# Working through an antibody Fv design against a bacterial DUF3768 protein

Target, a bacterial DUF3768 domain-containing protein: MPDANTAKIAALNDRARQRLDHCRWILTQGVLSCDPLTVAELLIAVEDFDGFTPDNDPYAEHDCGVIKLSGNTFFWKFDYYDLDLQMHSPDPSDPAVTARVLTIMLADEY

Starting antibody Fv: VH: QVQLVQSGAEVKKPGASVKVSCKASGYKFTYNLFNWVRQAPGQGLEWIGVIIESYGLVWLDQKFKDRVTITVDKSTSTAYMELSSLRSEDTAVYYCARIELGDTPRDYWGQGTLVTVSS VL: EIVLTQSPATLSLSPGERATLSCRASESLTDNDNQYVNWFQQKPGQPPKLLIHAASTLESGVPSRFSGSGSGTDFTLTISSLEPEDFAVYFCQQYGNSSETFGGGTKVEIK

Structure prediction before any mutation:
């Protein structure tokens, strides 16, 4: 059972990934070099991702995932920065001090 | 029933700009590709670019990179393609087209917009 | 940029004959067993219509006399027995990278 802070982080990550709250989205050059249809399908798959398990998400933060699509393997992950994007967030569970960044990349770019 | 309705024909002088609109109705979009393709009289099809509607991500053919802007207004379900520094060889029918993602993919095309560039 | 070369430019045939249309790419359009090729039909005064996606998959409502095949750099559209409505221009399209390219078209005309 995740603690209250972890559950709050997971909820904030889910909302940002589902585009219910704002965050900064970064697609790597490798992703942007794929065909646009694959990129569109990938963005849908990230938004709709619900494949968290104890094995792939042991801390229950919902902060990364793997997507296999069109014969490629993609990886998405959150990083938490302060609002100036200079340092780590002082408290990832507090959106008032956190800039959430969602990066989507090819698995071999990780 | 998906419909794409484009703005009307335009006559322009060389050096001007044209902005073609394409209004979508009859479906929910957030993830579909919205293509722009042109066809000069008696010629083949030429891809201009594509936008992912919900994210505003744009890819352009390199020959249009400096002259084309593709945008979407989600509130009106309308896509736009603006071509600047028009030349006589830009005379063509401009089509918008979308690809519907899913188990039964389909293409939908606008009726075309004739842009004539004459001195 | 990937260049698509369609041949022949014009194919003059009679109803009931077999039409074979070629599309050759300057680079392979096969990746992870996916074929990044579509085929479109265009009749005068109309926008194009998708016939085949992924080289060989017929779109819903397309008659079974149409078929697509190929891999790598060589792709073929076949119409097994031409009907009057099949006399049109056919375009191949690639979408295997961050750009999309059309071939120059093959006009299938009545002999």
């Amino acid at each position: 059972m995740p603690d209250a802070n972890t559950a709050k982080i997971a909820a904030l990550n889910d909302r940002a990934r589902q585009r219910l709250d704002h965050c900064r989205w970064i697609l790597t050059q490798g992703v942007l070099s794929c065909d646009p249809l694959t990129v569109a399908e990938l963005l849908i798959a990230v938004e709709d991702f619900d494949g968290f398990t104890p094995d792939n998400d042991p801390y229950a933060e919902h902060d990364c995932g793997v997507i296999k699509l069109s014969g490629n393997t993609f990886f998405w992950k959150f990083d938490y920065y302060d609002l100036d994007l200079q340092m780590h967030s002082p408290d990832p569970s507090d959106p008032a001090v956190t800039a959430r960044v969602l990066t989507i990349m090819l698995a071999d770019e990780y | 029933q998906v419909q794409l309705v484009q703005s009307g024909a335009e006559v322009k002088k060389p050096g001007a700009s044209v902005k073609v609109s394409c209004k979508a109705s009859g479906y929910k979009f957030t993830y579909n590709l919205f293509n722009w393709v042109r066809q000069a009289p008696g010629q083949g099809l030429e891809w201009i670019g594509v936008i992912i509607e919900s994210y505003g991500l744009v890819w352009l053919d390199q020959k249009f990179k400096d002259r084309v802007t593709i945008t979407v207004d989600k509130s009106t379900s309308t896509a736009y393609m603006e071509l600047s520094s028009l030349r006589s060889e830009d005379t063509a029918v401009y089509y918008c087209a979308r690809i519907e993602l899913g188990d039964t993919p389909r293409d939908y095309w606008g009726q075309g917009t004739l842009v004539t560039v004459s001195s | 940029e990937i260049v698509l070369t369609q041949s022949p430019a014009t194919l003059s045939l009679s109803p009931g004959e077999r039409a074979t249309l070629s599309c050759r790419a300057s680079e392979s359009l096969t990746d992870n067993d996916n074929q990044y090729v579509n085929w479109f039909q265009q009749k005068p005064g109309q926008p194009p219509k998708l016939l085949i996606h992924a080289a060989s998959t017929l779109e819903s409502g397309v008659p079974s006399r149409f078929s697509g095949s190929g891999s790598g750099t060589d792709f073929t559209l076949t119409i097994s027995s031409l009907e009057p409505e099949d006399f049109a221009v056919y375009f191949c399209q690639q979408y295997g990278n961050s750009s999309e390219t059309f071939g120059g078209g093959t006009k299938v005309e009545i002999k």

All structures and outcomes here were computed; none was measured in a lab. H: and L: mark the binder's heavy and light chains, and unprefixed residues belong to the target. Numbering is sequential along each chain.

The site centered on a largely hydrophobic helical stretch (P36, L37, V39, A40, L43, I44), with R19, W25 and E47 alongside. The heavy chain covered this surface, while the light chain reached S33 and the loop at S70 and G71. Each step was made on the best design so far and compared with it.

## 1. L:Y95K

L:Y95, in CDR-L3, only grazed D35 and L37. With lysine there, the design ranked far lower and could not be placed reliably on the target. Such light contacts explain little, but the ring may have supported the binder's own loops.

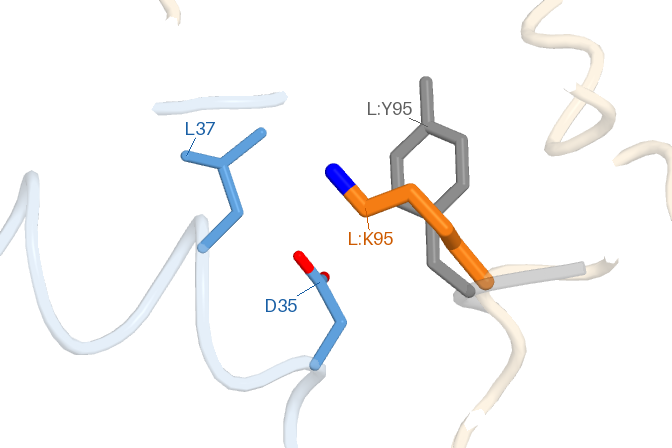
L:Y95K near D35 and L37, overlaid on the earlier pose, with the old side chain gray, the new one orange and target residues blue. The close-ups each come from a single predicted structure, whose polar contacts are dashed; the discussion ignores those that don't recur across predictions.

## 2. H:Y55V

In CDR-H2, H:Y55 lay against R19, W25 and L43 and hydrogen-bonded to E47. The valine variant ranked lower. Only the L43 contact survived, suggesting that valine was too short to span this patch.

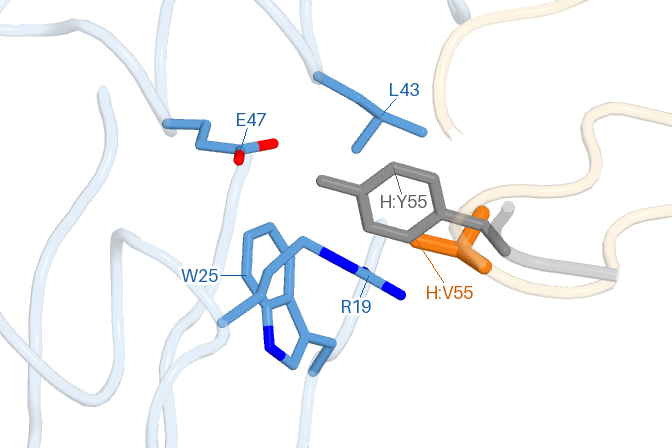
H:Y55V with R19, W25, L43 and E47.

## 3. H:L57K

H:L57, also in CDR-H2, brushed L27, V39 and L43. This change ranked far lower, leaving the binding mode uncertain. A charge was probably costly among those nonpolar side chains.

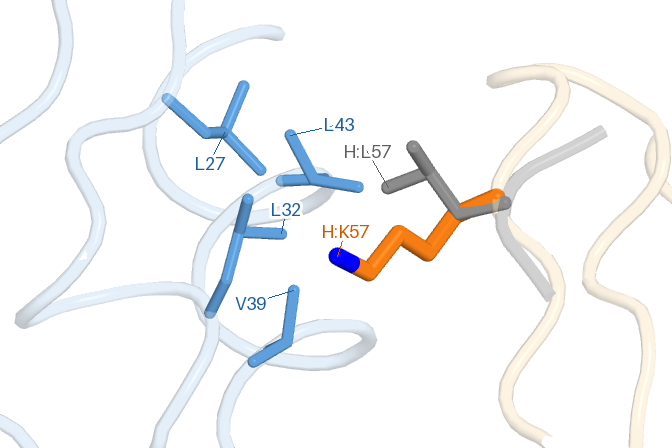
H:L57K overlaid on the earlier pose, near L27, L32, V39 and L43.

## 4. L:S98I

L:S98, in CDR-L3, rested against S33. Isoleucine ranked lower.

It touched P36 and made a backbone-to-backbone hydrogen bond with L32, and the heavy chain gained contacts with W25, L32 and the L43 backbone. However, H:L33 lost L37, H:V50 lost P36 and H:I52 lost V39. The extra bulk seems to have shifted the binder off the central helix.

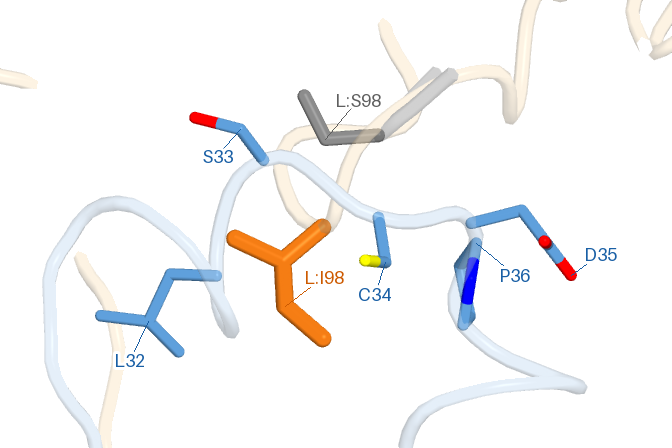
L:S98I beside the target stretch from L32 to P36.

## 5. L:N97Y and L:S98F

L:N97 skimmed S33 through P36, next to L:S98 on S33. Together the two aromatics ranked far lower, and no dependable complex emerged. Crowding is plausible, though neither change can be singled out.

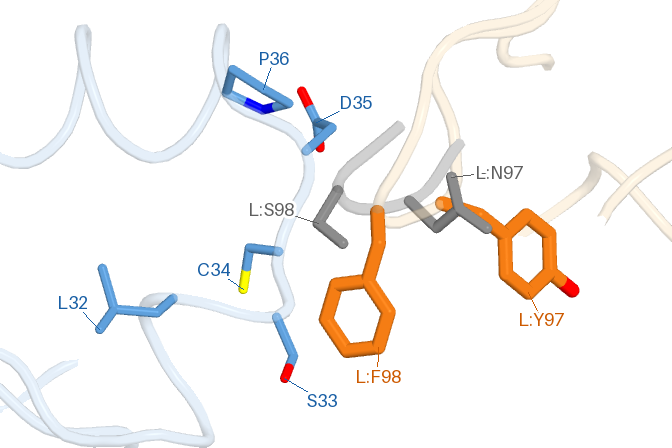
L:N97Y and L:S98F overlaid on the earlier pose, beside L32 to P36.

## 6. H:W59Y and L:Y36N

H:W59, in CDR-H2, hydrogen-bonded to the L32 backbone and contacted P36 and V39. L:Y36, in CDR-L1, lightly touched D35 and S70. The pair ranked lower.

H:Y59 kept the hydrogen bond and P36 but traded V39 for L32, while L:N36 made no lasting target contact. This step alone could not separate their effects.

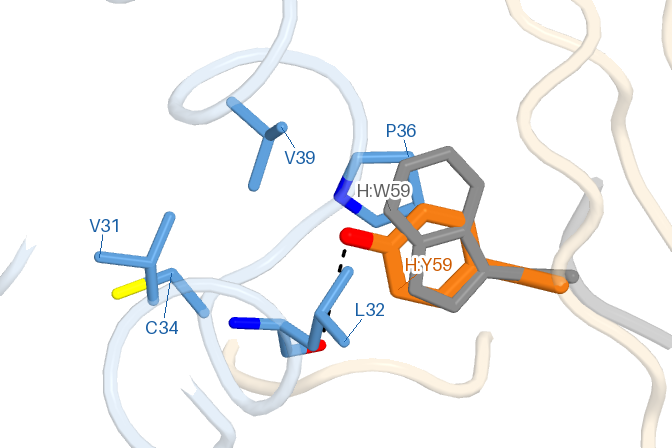
H:W59Y with L32, P36 and V39.

## 7. H:V50W and L:S98M

H:V50, in CDR-H2, sat against P36, and L:S98 against S33. Enlarging both gave a design that ranked far lower and had no trustworthy placement. Either side chain, or both, may have overfilled the space around this end of the helix.

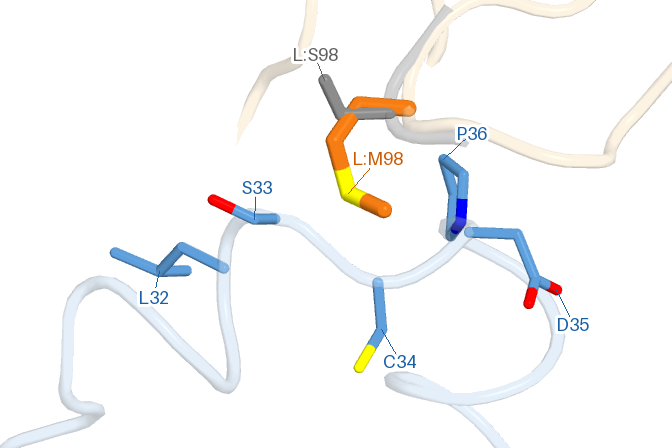
L:S98M overlaid on the earlier pose, beside L32 to P36.

## 8. H:Y55N

Asparagine replaced the tyrosine that spanned R19, W25 and L43 and bonded to E47. It ranked far lower.

H:N55 made only glancing contact with R19, L27 and L43. H:I52 picked up L43, and framework H:K74 no longer sat near the like-charged R19. A small polar group probably covered this patch even less well than valine.

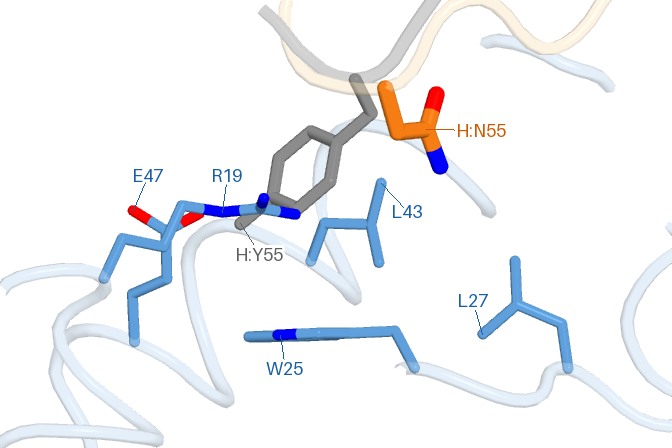
H:Y55N with R19, W25, L27, L43 and E47.

## 9. L:N32H and L:S98F

L:N32, in CDR-L1, touched G71 and hydrogen-bonded to its backbone, while L:S98 met S33. The combination ranked far lower, with no settled binding mode. Phenylalanine was shared with step 5, making it a suspect, but it was never tested alone.

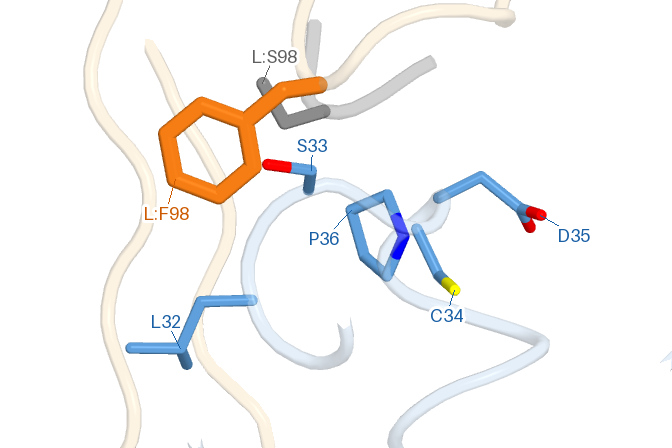
L:S98F beside L32 to P36.

## 10. L:N34S and L:S98R

L:N34, in CDR-L1, hydrogen-bonded to the S70 backbone, and L:S98 contacted S33. This variant ranked far lower.

L:R98 kept S33 and added a hydrogen bond to the L32 backbone, but L:S34 had no persistent target contact. The lost S70 bond, arginine's bulk and charge, or both could have been responsible.

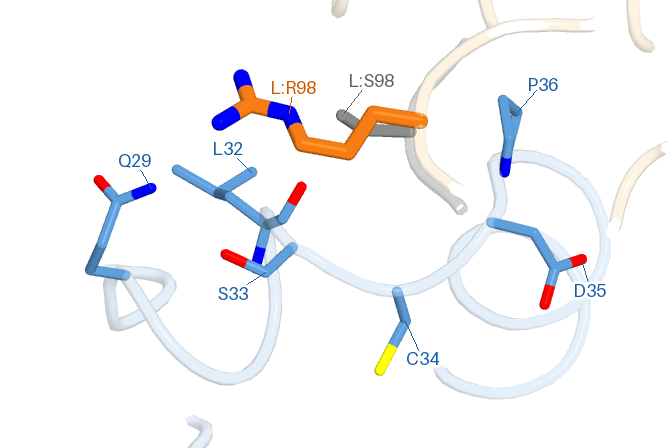
L:S98R with Q29 and the stretch from L32 to P36.

## 11. H:S54D

H:S54, in CDR-H2, hydrogen-bonded to R19 through its backbone. Aspartate ranked about level and was not carried forward. The same bond remained and no salt bridge appeared, so the side chain probably mattered little.

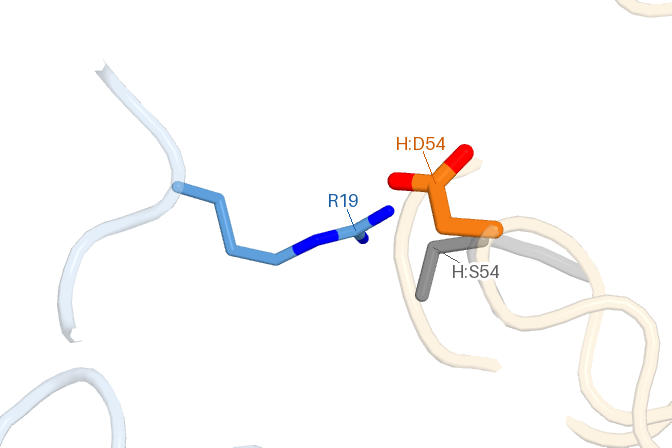
H:S54D beside R19.

## 12. H:Y55F

This change removed the hydroxyl from H:Y55, which bonded to E47 while its ring met R19, W25 and L43. Phenylalanine ranked higher and became the best design so far.

The ring contacts stayed and the E47 bond disappeared. Alongside valine and asparagine, this suggests that the large ring was what counted. The hydroxyl's bond may not have repaid the cost of shedding water.

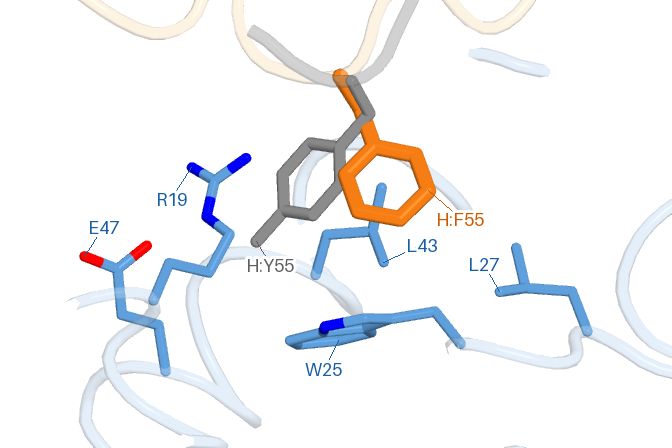
H:Y55F with R19, W25, L27, L43 and E47.

## 13. H:F29S and L:G96V

H:F29, in CDR-H1, had no regular target contact, and L:G96, in CDR-L3, just reached D35. The pair ranked higher, and both changes were carried forward.

Neither new residue added contacts itself. Instead, L:N32 gained a hydrogen bond to the S70 backbone and L:Y36 settled against D35. An indirect adjustment of the loops seems likely, but neither change can take the credit alone.

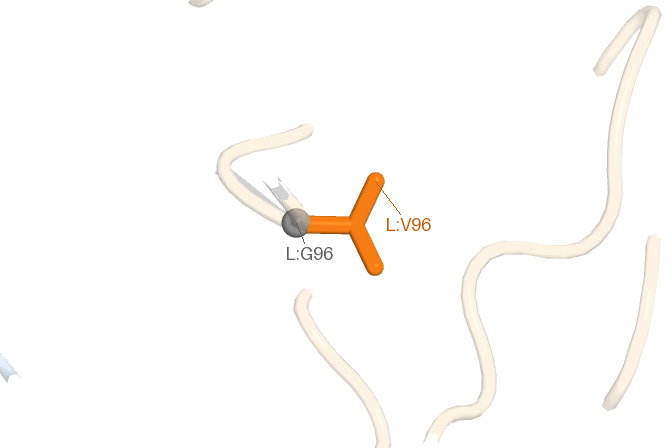
L:G96V, with no target residue close enough to be drawn.

## 14. L:N32D

L:N32 now bonded to the backbones of both S70 and G71, and also lay against G71. Aspartate ranked lower. It still touched G71 but lost both bonds, probably because it lacks the amide NH₂ that can donate to backbone carbonyls.

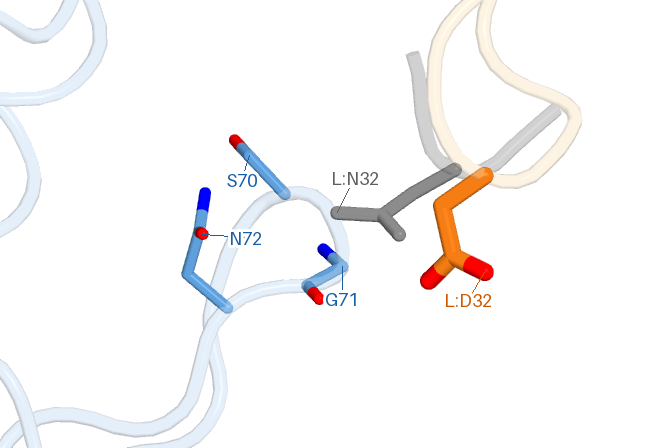
L:N32D with S70, G71 and N72.

## 15. H:W59Y

This time H:W59, bonded to the L32 backbone and touching P36 and V39, was changed alone. The ranking was essentially unchanged, and tryptophan stayed.

Tyrosine again preserved the bond and swapped V39 for L32, so either ring apparently served. That points toward L:Y36N as the problem in step 6, although the background had since changed.

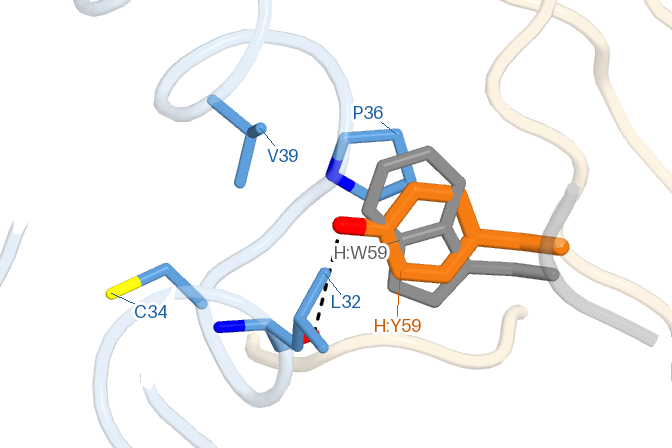
H:W59Y with L32, C34, P36 and V39.

## What this target wants

The best design overall carried H:Y55F, H:F29S and L:G96V. It ranked far higher than the start, with a confidently predicted interface.

Final sequence: VH: QVQLVQSGAEVKKPGASVKVSCKASGYKSTYNLFNWVRQAPGQGLEWIGVIIESFGLVWLDQKFKDRVTITVDKSTSTAYMELSSLRSEDTAVYYCARIELGDTPRDYWGQGTLVTVSS VL: EIVLTQSPATLSLSPGERATLSCRASESLTDNDNQYVNWFQQKPGQPPKLLIHAASTLESGVPSRFSGSGSGTDFTLTISSLEPEDFAVYFCQQYVNSSETFGGGTKVEIK

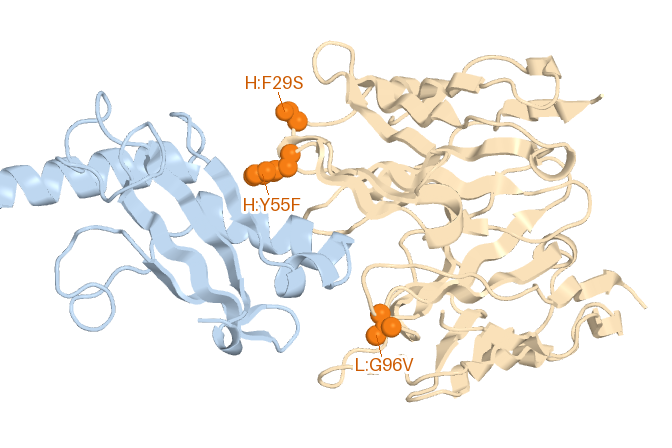
The final complex, with the target pale blue, the binder pale orange and the changed side chains as orange spheres.

The predictions favor nonpolar coverage of the helix, supplied by H:L33, H:V50, H:I52 and H:L101, with H:Y31 meeting I44 and E47. Several of these were never varied, so their roles rest on contacts alone. H:55 did best with phenylalanine against R19, W25 and L43, and H:59 accepted tryptophan or tyrosine, both able to bond to the L32 backbone.

At the S70–G71 loop, the predictions favor a neutral amide at L:32. Keeping L:N34 and L:Y36 also looks sensible, though both were changed only in pairs.

They disfavor small side chains at H:55 and lysine at H:57 or L:95, even though the latter two positions hardly met the target. Bulk at L:98 is also best avoided: every variant that enlarged this serine ranked lower, although only isoleucine was tested alone.